How can an antibody grip a helical surface where small hydrophobic patches lie among charges of both signs? It has to cover the nonpolar side chains while leaving each charge with a partner or with access to water. The target here is a polymerase nucleotidyl transferase domain-containing protein from Candidatus Glassbacteria.

Target sequence: MDNRIKRVLAELKVKLTQQYGARLQGVYLFGSYARNEADEESDVDILVVLDRVESYSEAINRSSEAISEISLKYGLTISRVFSTDKQWREDPTLFFLNVREEAIPV

Starting antibody Fv: VH: EVKLEESGGGLVQPGGSMKLSCVASGFTLKTFGANWVRQSPEKGLDWVAEILSFNDEAVTHYAESVKGRFTISRDDSKNSVYLQMNNLRPEDTGIYYCTPVYFYFDYWGQGTLVTVSA VL: DVVMTQTPLSLPVSLGDQASISCRSSQSLLISNGYNFLHWFLQKPGQSPKLLIYKASNRASGVPERFSGSGSGTDFTLKISRVEAEDLGVYFCSQDMGEPVTFGGGTKLEIK

Predicted starting complex, target first:
């Protein structure tokens, strides 16, 4: 994985840590960047794991400024998915099975 | 209260080596990263190096003028960052500051003076 | 690298005057949501730099209202409405839009 993408993701994790504090349990890269298959038009797909997700729209809204700023600064499209730690570890859906296979911790 | 304290500067001859230290309190360097920025009368402020984290591993970047000669590192147990400077040149002379990476350089230490002179 | 050019290099003033400092970048610092990655610092004699203004126009905590930042894209201005003795020192702009981070050469605000 490109060192530039590692730097971008490191900055993103810091901003998410500022927004969620102790609620933030982890950030994971998945999708084409995690598989080393990304091109210049690929989204940067991240899983944001929180201790709880009481409102998905609240989680989205809390991260929107940080995501938008980094996306625009670096010219990248960042796509985010939220889950609880339990879903991340145990959810049996194809999405989580696939993400657990390829995810890289940020 | 956020604090950064640099140390290890002094007088050194061209071609010499020196190691700077920076101890942080009030925030975690591993999480927020650190920069070295230097200041000289001739060149003003210029960024030297950064250390970040990805998957708990250090990710480092260097200014072209110091690449291959300087190494940034950290000791997470001491909340400290270091700058190993080798093959020093007179143009490396300056006050070296330690700053967090992500807060618009909102906290600076007092700096440590490095003088490279014959 | 993004070149940051400050004018003037030295700005002599009387206390109570308005002061205006210019910073120009060789590339745009603006992103499409309206933010500019341009920041201003004051370094008082014998001290390290301190943040005054971030993202072109936002005052850092504890910065008096007499300081204001304006501008967008490549042209930015720091204004001090009534200069006080504690405002004397060297002012720097910086950008963190382009890599690497770069700084202006400084503007010394000093008494006439």
């Amino acid at each position: 994985m490109d060192n530039r993408i590692k730097r971008v993701l490191a900055e993103l994790k810091v901003k998410l840590t500022q927004q969620y504090g102790a609620r933030l349990q982890g950030v994971y890269l998945f999708g084409s960047y995690a598989r080393n298959e990304a091109d210049e038009e690929s989204d940067v797909d991240i899983l944001v794991v929180l201790d709880r997700v009481e409102s998905y729209s609240e989680a989205i809204n809390r991260s929107s400024e940080a995501i938008s700023e980094i996306s625009l600064k670096y010219g990248l499209t960042i796509s985010r998915v939220f889950s609880t730690d339990k879903q991340w570890r145990e959810d049996p859906t194809l999405f989580f099975l696939n993400v657990r296979e390829e995810a890289i911790p940020v | 209260e956020v604090k950064l304290e640099e140390s290890g500067g002094g007088l050194v001859q061209p071609g010499g080596s020196m190691k700077l230290s920076c101890v942080a309190s009030g925030f975690t360097l591993k999480t927020f990263g650190a920069n070295w920025v230097r200041q000289s009368p001739e060149k003003g402020l210029d960024w030297v190096a950064e250390i970040l984290s990805f998957n708990d591993e250090a990710v480092t970047h260097y200014a072209e003028s110091v690449k291959g000669r300087f190494t940034i590192s950290r000791d997470d147990s001491k909340n400290s960052v270091y700058l190993q400077m080798n093959n020093l040149r007179p143009e490396d002379t300056g006050i070296y500051y330690c700053t967090p990476v992500y807060f618009y350089f909102d906290y600076w230490g007092q700096g440590t003076l490095v003088t490279v002179s014959a | 690298d993004v070149v940051m050019t400050q004018t003037p290099l030295s700005l002599p003033v009387s206390l109570g005057d308005q002061a205006s400092i210019s910073c120009r970048s060789s590339q745009s610092l603006l992103i499409s949501n309206g933010y500019n990655f341009l920041h201003w610092f004051l370094q008082k004699p014998g001290q390290s730099p301190k943040l005054l203004i971030y993202k072109a126009s936002n005052r850092a905590s504890g910065v008096p209202e007499r300081f204001s930042g304006s501008g967008s894209g490549t042209d930015f201005t720091l204004k001090i409405s009534r200069v006080e003795a504690e405002d004397l020192g060297v002012y720097f702009c910086s950008q963190d839009m382009g890599e690497p981070v770069t700084f202006g050469g400084g503007t010394k605000l000093e008494i006439k």

Binder residues are marked HC (heavy chain) or LC (light chain), and unmarked residues belong to the target. Numbering is sequential along each chain. Every structure and effect described here comes from computation, not measurement. Each step mutates the template, meaning the best design so far.

## Step 1: HC T31E, LC I31T

After HC T31E and LC I31T, the predicted affinity is lower. The glutamate only grazes K13, V14 and T17, while the threonine still rests on L72. Elsewhere, polar contacts rearrange and LC M97 loses its packing on K73. Neither mutation can be singled out, and the starting design remains the template.

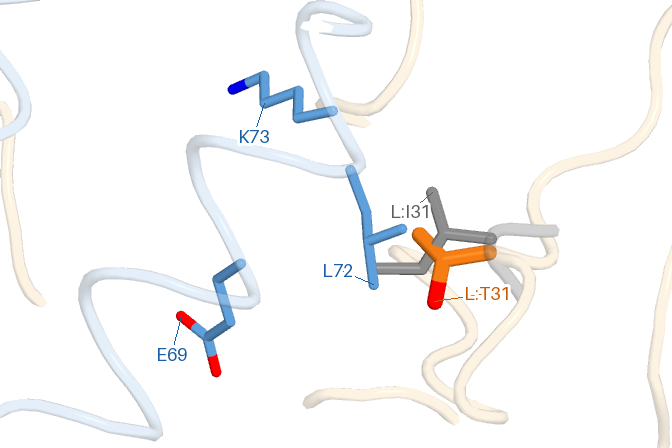
LC I31T near target E69, L72 and K73, with the old side chain gray, the new one orange and target residues blue. Dashes in these pictures mark polar contacts in a single prediction; the description keeps to bonds found in a majority of the models.

## Step 2: HC S53N, HC Y102I

With HC S53N and HC Y102I, the complex is expected to be more stable. HC 53 stays marginal beside A10. HC 102 gives up packing on E11 and V14 and a hydrogen bond to the E11 backbone. The benefit may therefore be indirect: salt bridges form from HC E57 to K6 and from LC K55 to E65, and LC E99 settles against Y74. Both mutations enter the template.

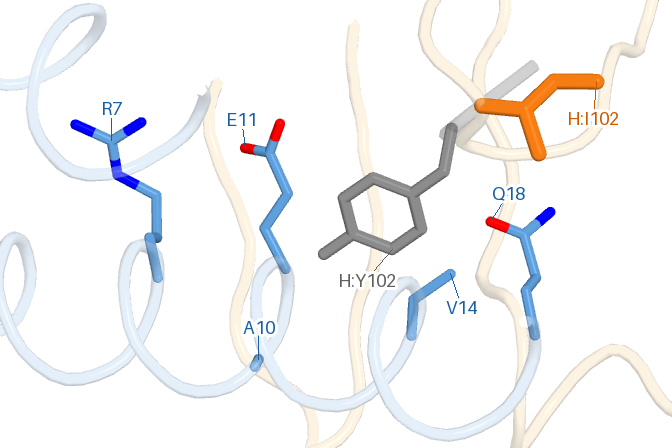
HC Y102I with target R7, A10, E11, V14 and Q18.

## Step 3: HC Y104A, LC M97I

Under HC Y104A and LC M97I, the modelled interface becomes weaker. Alanine loses the tyrosine's light touch on E65 and E69, and isoleucine brushes K73 but no longer L72. Packing of LC I31 on E69 and LC E99 on Y74 also disappears, so the shorter side chains may unsettle their neighbors. The template stands.

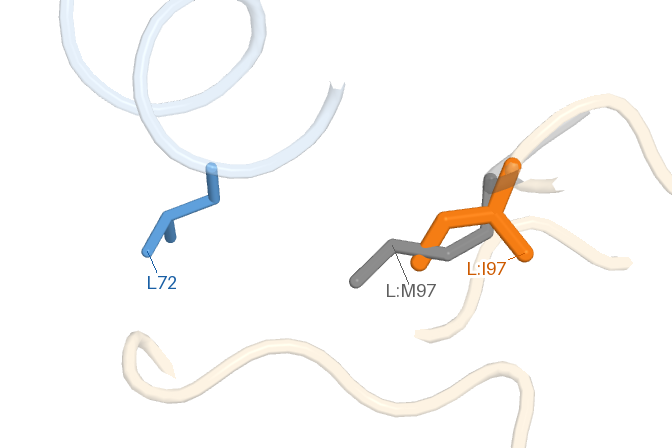
LC M97I beside target L72.

## Step 4: HC F32T, LC M97I

Together, HC F32T and LC M97I sharply decrease the predicted affinity. The HC F32 ring lies against V14 and T17, whereas threonine hardly reaches V14. LC 97 remains peripheral. Since step 3 shares LC M97I and costs less, the missing ring is a plausible source of the larger drop. Neither mutation is kept.

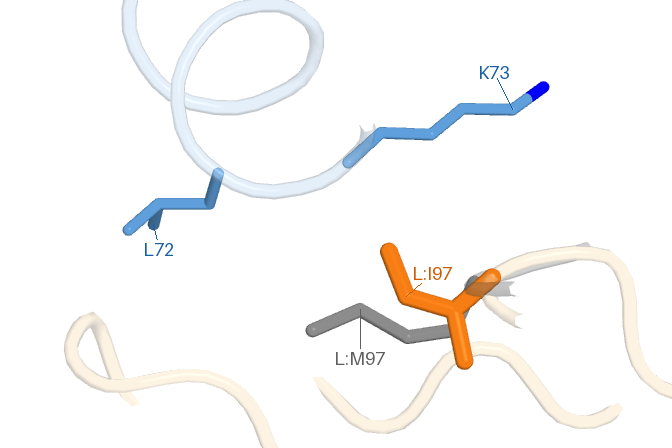
LC M97I with target L72 and K73.

## Step 5: HC I102L, HC Y104F, LC Y35F

In simulations, the variant with HC I102L, HC Y104F and LC Y35F binds far less favorably than the template. HC 102 leaves Q18, and HC 104 trades faint contact with E65 and E69 for K15. LC F35 packs on both glutamates but cannot hydrogen-bond to them. Removing tyrosine hydroxyls may suit this acidic patch poorly. All three are discarded.

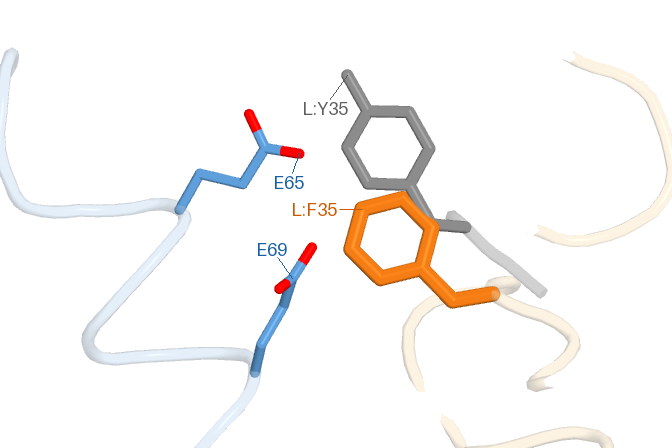
LC Y35F with target E65 and E69.

## Step 6: HC V59S, HC Y104F

After HC V59S and HC Y104F, the computed affinity is much lower. Valine packs along K6 and R7, while serine merely skims N3 and K6, and HC F104 makes no lasting contact. The binder shifts, breaking the salt bridge from HC E57 to K6 and parting HC F54 from V106. The valine may help seat CDR-H2, although HC Y104F has now appeared in two large losses. The template is unchanged.

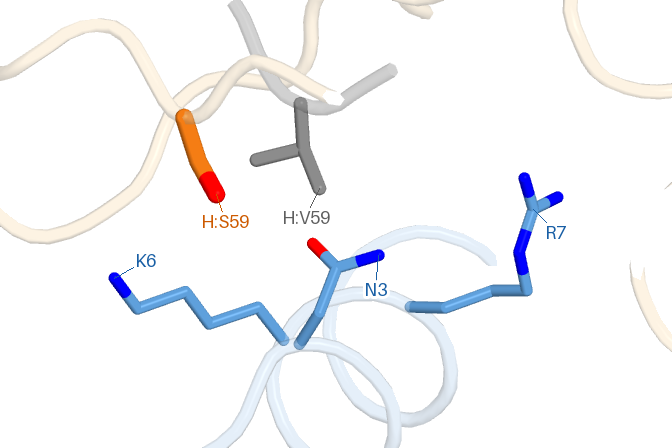
HC V59S with target N3, K6 and R7.

## Step 7: HC N53M, LC S32M

If the binder acquires HC N53M and LC S32M, the complex is predicted to be less stable. Like their predecessors, the methionines only graze A10 and L72, respectively, so they probably add nonpolar surface without burying it. HC F103 gains packing on Q18, but LC I31 comes off E69 and LC E99 off Y74. Both mutations are dropped.

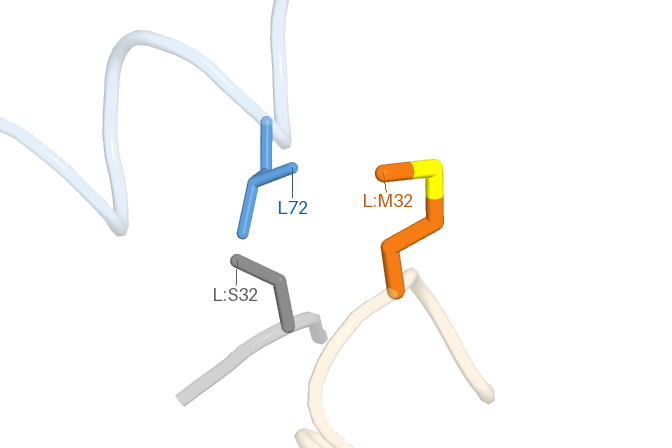
LC S32M beside target L72.

## Step 8: LC I31L, D96S, E99Q

Under LC I31L, LC D96S and LC E99Q, the predicted interface weakens. Leucine preserves the packing on E69 and L72, and serine loses a faint contact with K73. Glutamine hydrogen-bonds to R7 and Y74 but cannot reproduce the glutamate's salt bridges with R4 and R7. The lost charge is the likeliest explanation, and the template stays.

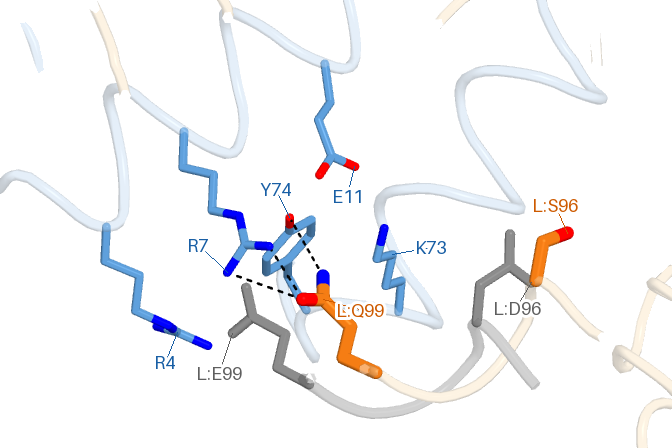
LC E99Q and LC D96S with target R4, R7, E11, K73 and Y74.

## Step 9: LC F37L, M97A, P100H

The combination of LC F37L, LC M97A and LC P100H increases the modelled affinity. Leucine still packs on E69, alanine stays close to L72 and K73, and histidine just reaches R7. New hydrogen bonds join LC S32 to S68 and, through backbone, LC E99 to R7, although LC K55 loses its salt bridge with E69. Smaller side chains at LC 37 and 97 may let the loops settle better. All three carry forward.

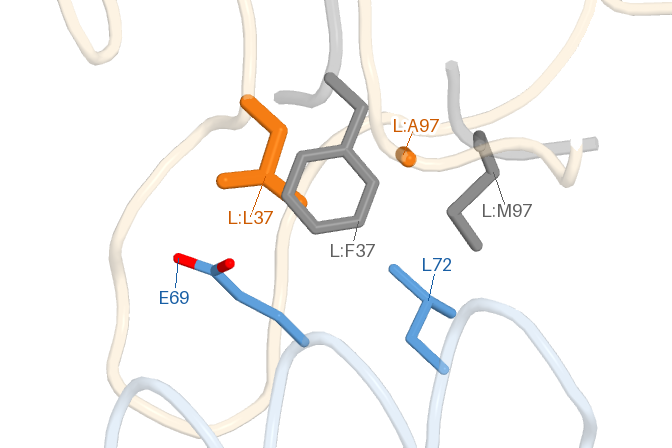
LC F37L and LC M97A with target E69 and L72.

## Step 10: LC N33H, A97K

The variant with LC N33H and LC A97K is computed to bind less favorably than the template. Histidine loses the asparagine's packing on S64 and its hydrogen bond to that residue's backbone. Lysine brings positive charge near K73, and LC E99 loses its salt bridges with R4 and R7. Either mutation could be responsible, and neither is retained.

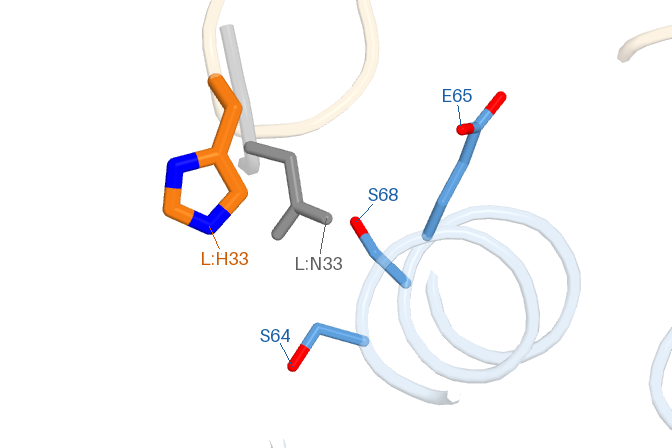
LC N33H with target S64, E65 and S68.

## Step 11: HC T31L, E50N

After HC T31L and HC E50N, the expected affinity is lower. Leucine remains at the margin, near V14. The neutral asparagine loses the HC E50 salt bridge with R7, and the backbone hydrogen bond between LC E99 and R7 goes too. Poorer pairing of this arginine probably matters most. The template holds.

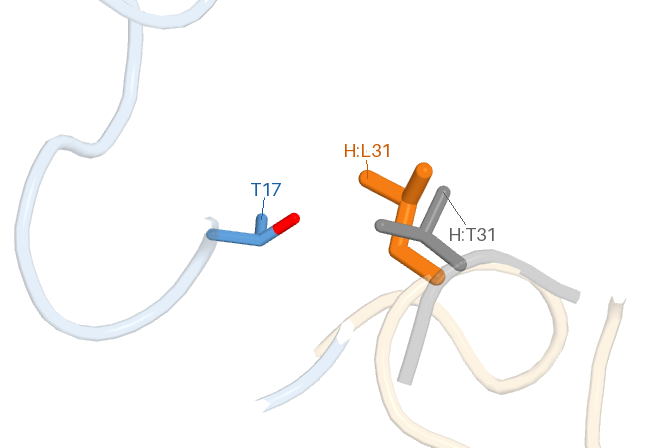
HC T31L beside target T17.

## Step 12: HC L52M, N55E, Y104V

With HC L52M, HC N55E and HC Y104V, the modelled complex is less stable. Methionine keeps the packing on A10 and E11, and glutamate keeps that on P105. Valine falls short of E65 and E69, and R7 loses its salt bridge with HC E50. The contacts do not reveal which mutation causes the decline, and all are set aside.

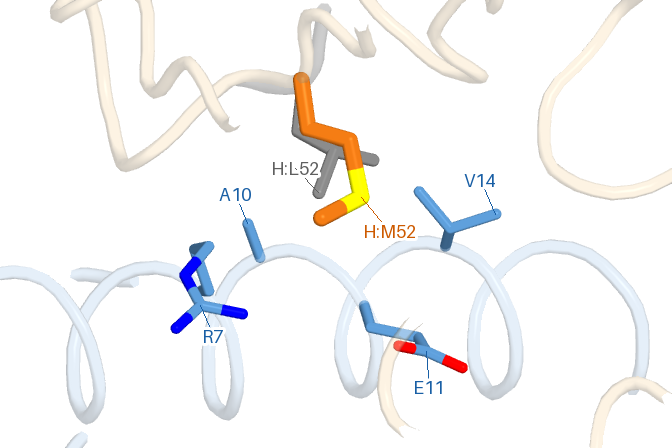
HC L52M with target R7, A10, E11 and V14.

## Step 13: HC F32W, LC S32Y, LC D96Y

Under HC F32W, LC S32Y and LC D96Y, the predicted interface is about as strong as before. Tryptophan spreads from T17 onto V14 and Q18, while LC Y96 packs on E11 and makes a backbone hydrogen bond with K73. However, LC Y32 replaces a hydrogen bond to S68 with packing, and HC E50 releases R7. Gains and losses appear to cancel, so the template is kept.

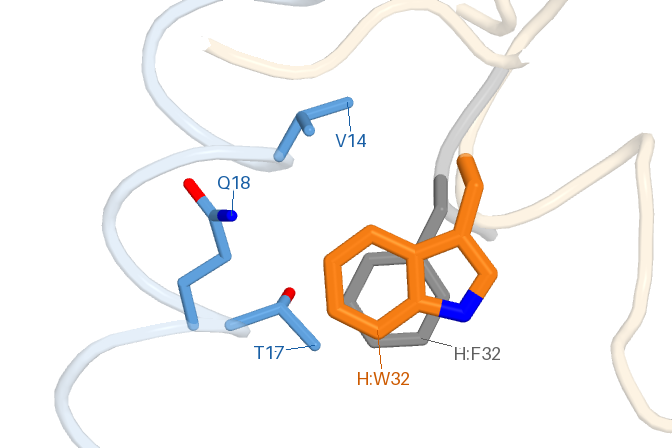
HC F32W with target V14, T17 and Q18.

## Step 14: HC V101L, LC I31T

Introducing HC V101L and LC I31T increases the computed affinity. HC 101 has no persistent target contact before or after, and threonine sits more loosely than isoleucine on S68, E69 and L72. Nearby, though, LC N33 gains a hydrogen bond to S64, and LC Y35 bonds to E69 and the E65 backbone, suggesting that CDR-L1 resettles. Both mutations are kept. LC I31T was also part of the loss in step 1, so its value may depend on context, or HC V101L may supply the gain.

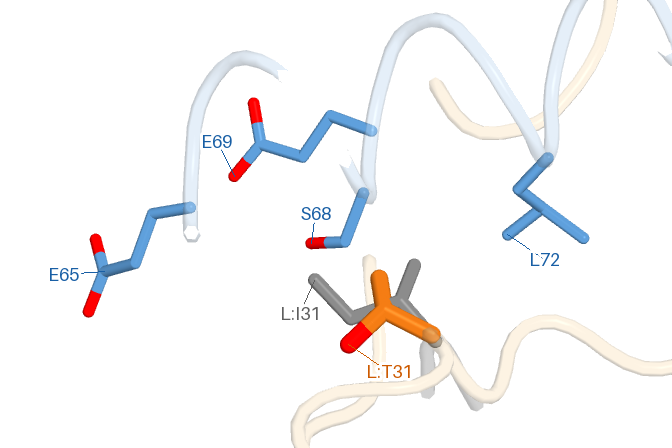
LC I31T with target E65, S68, E69 and L72.

## Step 15: HC E50R, LC A97I

In simulations, the variant with HC E50R and LC A97I binds far less favorably than the template. The charge reversal removes the salt bridge with R7 and probably repels it, and HC H61 loses its hydrogen bond to R7 as well. Isoleucine, though larger, loses the alanine's packing on L72. Neither mutation is adopted.

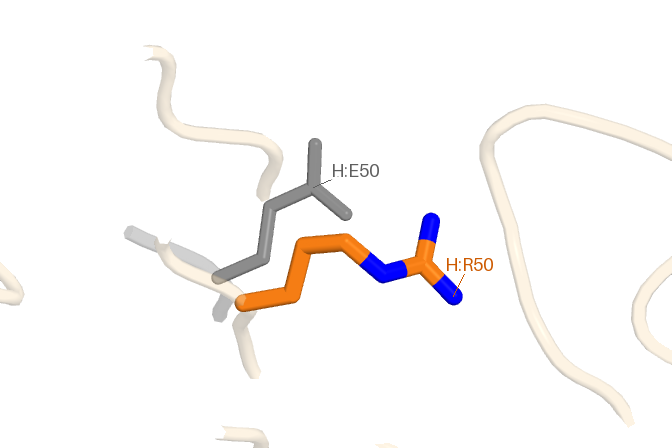
HC E50R, with the old binder laid onto the new pose and no target residue near enough to draw.

## The resulting design

The best design is that of step 14, predicted to bind far better than the start. It carries HC S53N, V101L and Y102I, and LC I31T, F37L, M97A and P100H.

Final sequence: VH: EVKLEESGGGLVQPGGSMKLSCVASGFTLKTFGANWVRQSPEKGLDWVAEILNFNDEAVTHYAESVKGRFTISRDDSKNSVYLQMNNLRPEDTGIYYCTPLIFYFDYWGQGTLVTVSA VL: DVVMTQTPLSLPVSLGDQASISCRSSQSLLTSNGYNLLHWFLQKPGQSPKLLIYKASNRASGVPERFSGSGSGTDFTLKISRVEAEDLGVYFCSQDAGEHVTFGGGTKLEIK

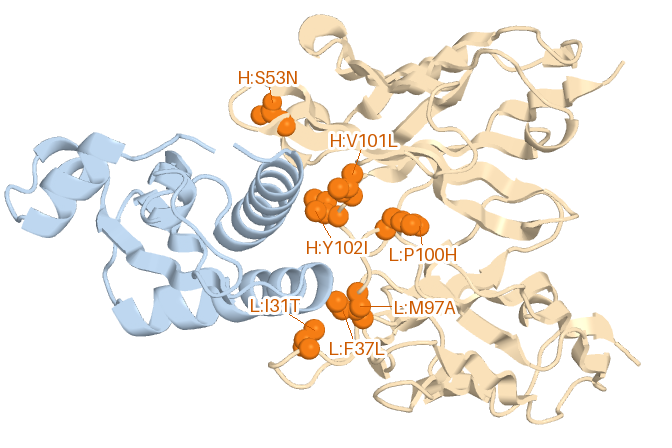
The whole final complex, with the target pale blue, the binder pale orange and side chains that differ from the start as orange spheres.

## What this target wants

Because the mutations come in groups, preferences at single positions are inferences. On the target's basic patch, the predictions favor acidic partners: HC E50 for R7, HC E57 for K6, and LC E99 for R4 and R7, with HC H61 also hydrogen-bonding to R7. Around these they favor nonpolar packing, from HC V59 on R7, HC L52 on A10 and E11, HC F54 on M1, K6, L9 and V106, and an aromatic ring at HC 32 beside T17 and Q18.

Along the helix from S64 to L72, they favor hydrogen-bonding side chains at LC N33 and LC Y35, a positive LC K55 opposite E65, and modest size at LC 31, 37 and 97. They argue against neutralizing HC E50 or LC E99, reversing the charge of HC E50, shrinking HC F32 or HC V59, replacing HC Y104, and adding hydrophobic bulk at the rim, where it finds little to pack against.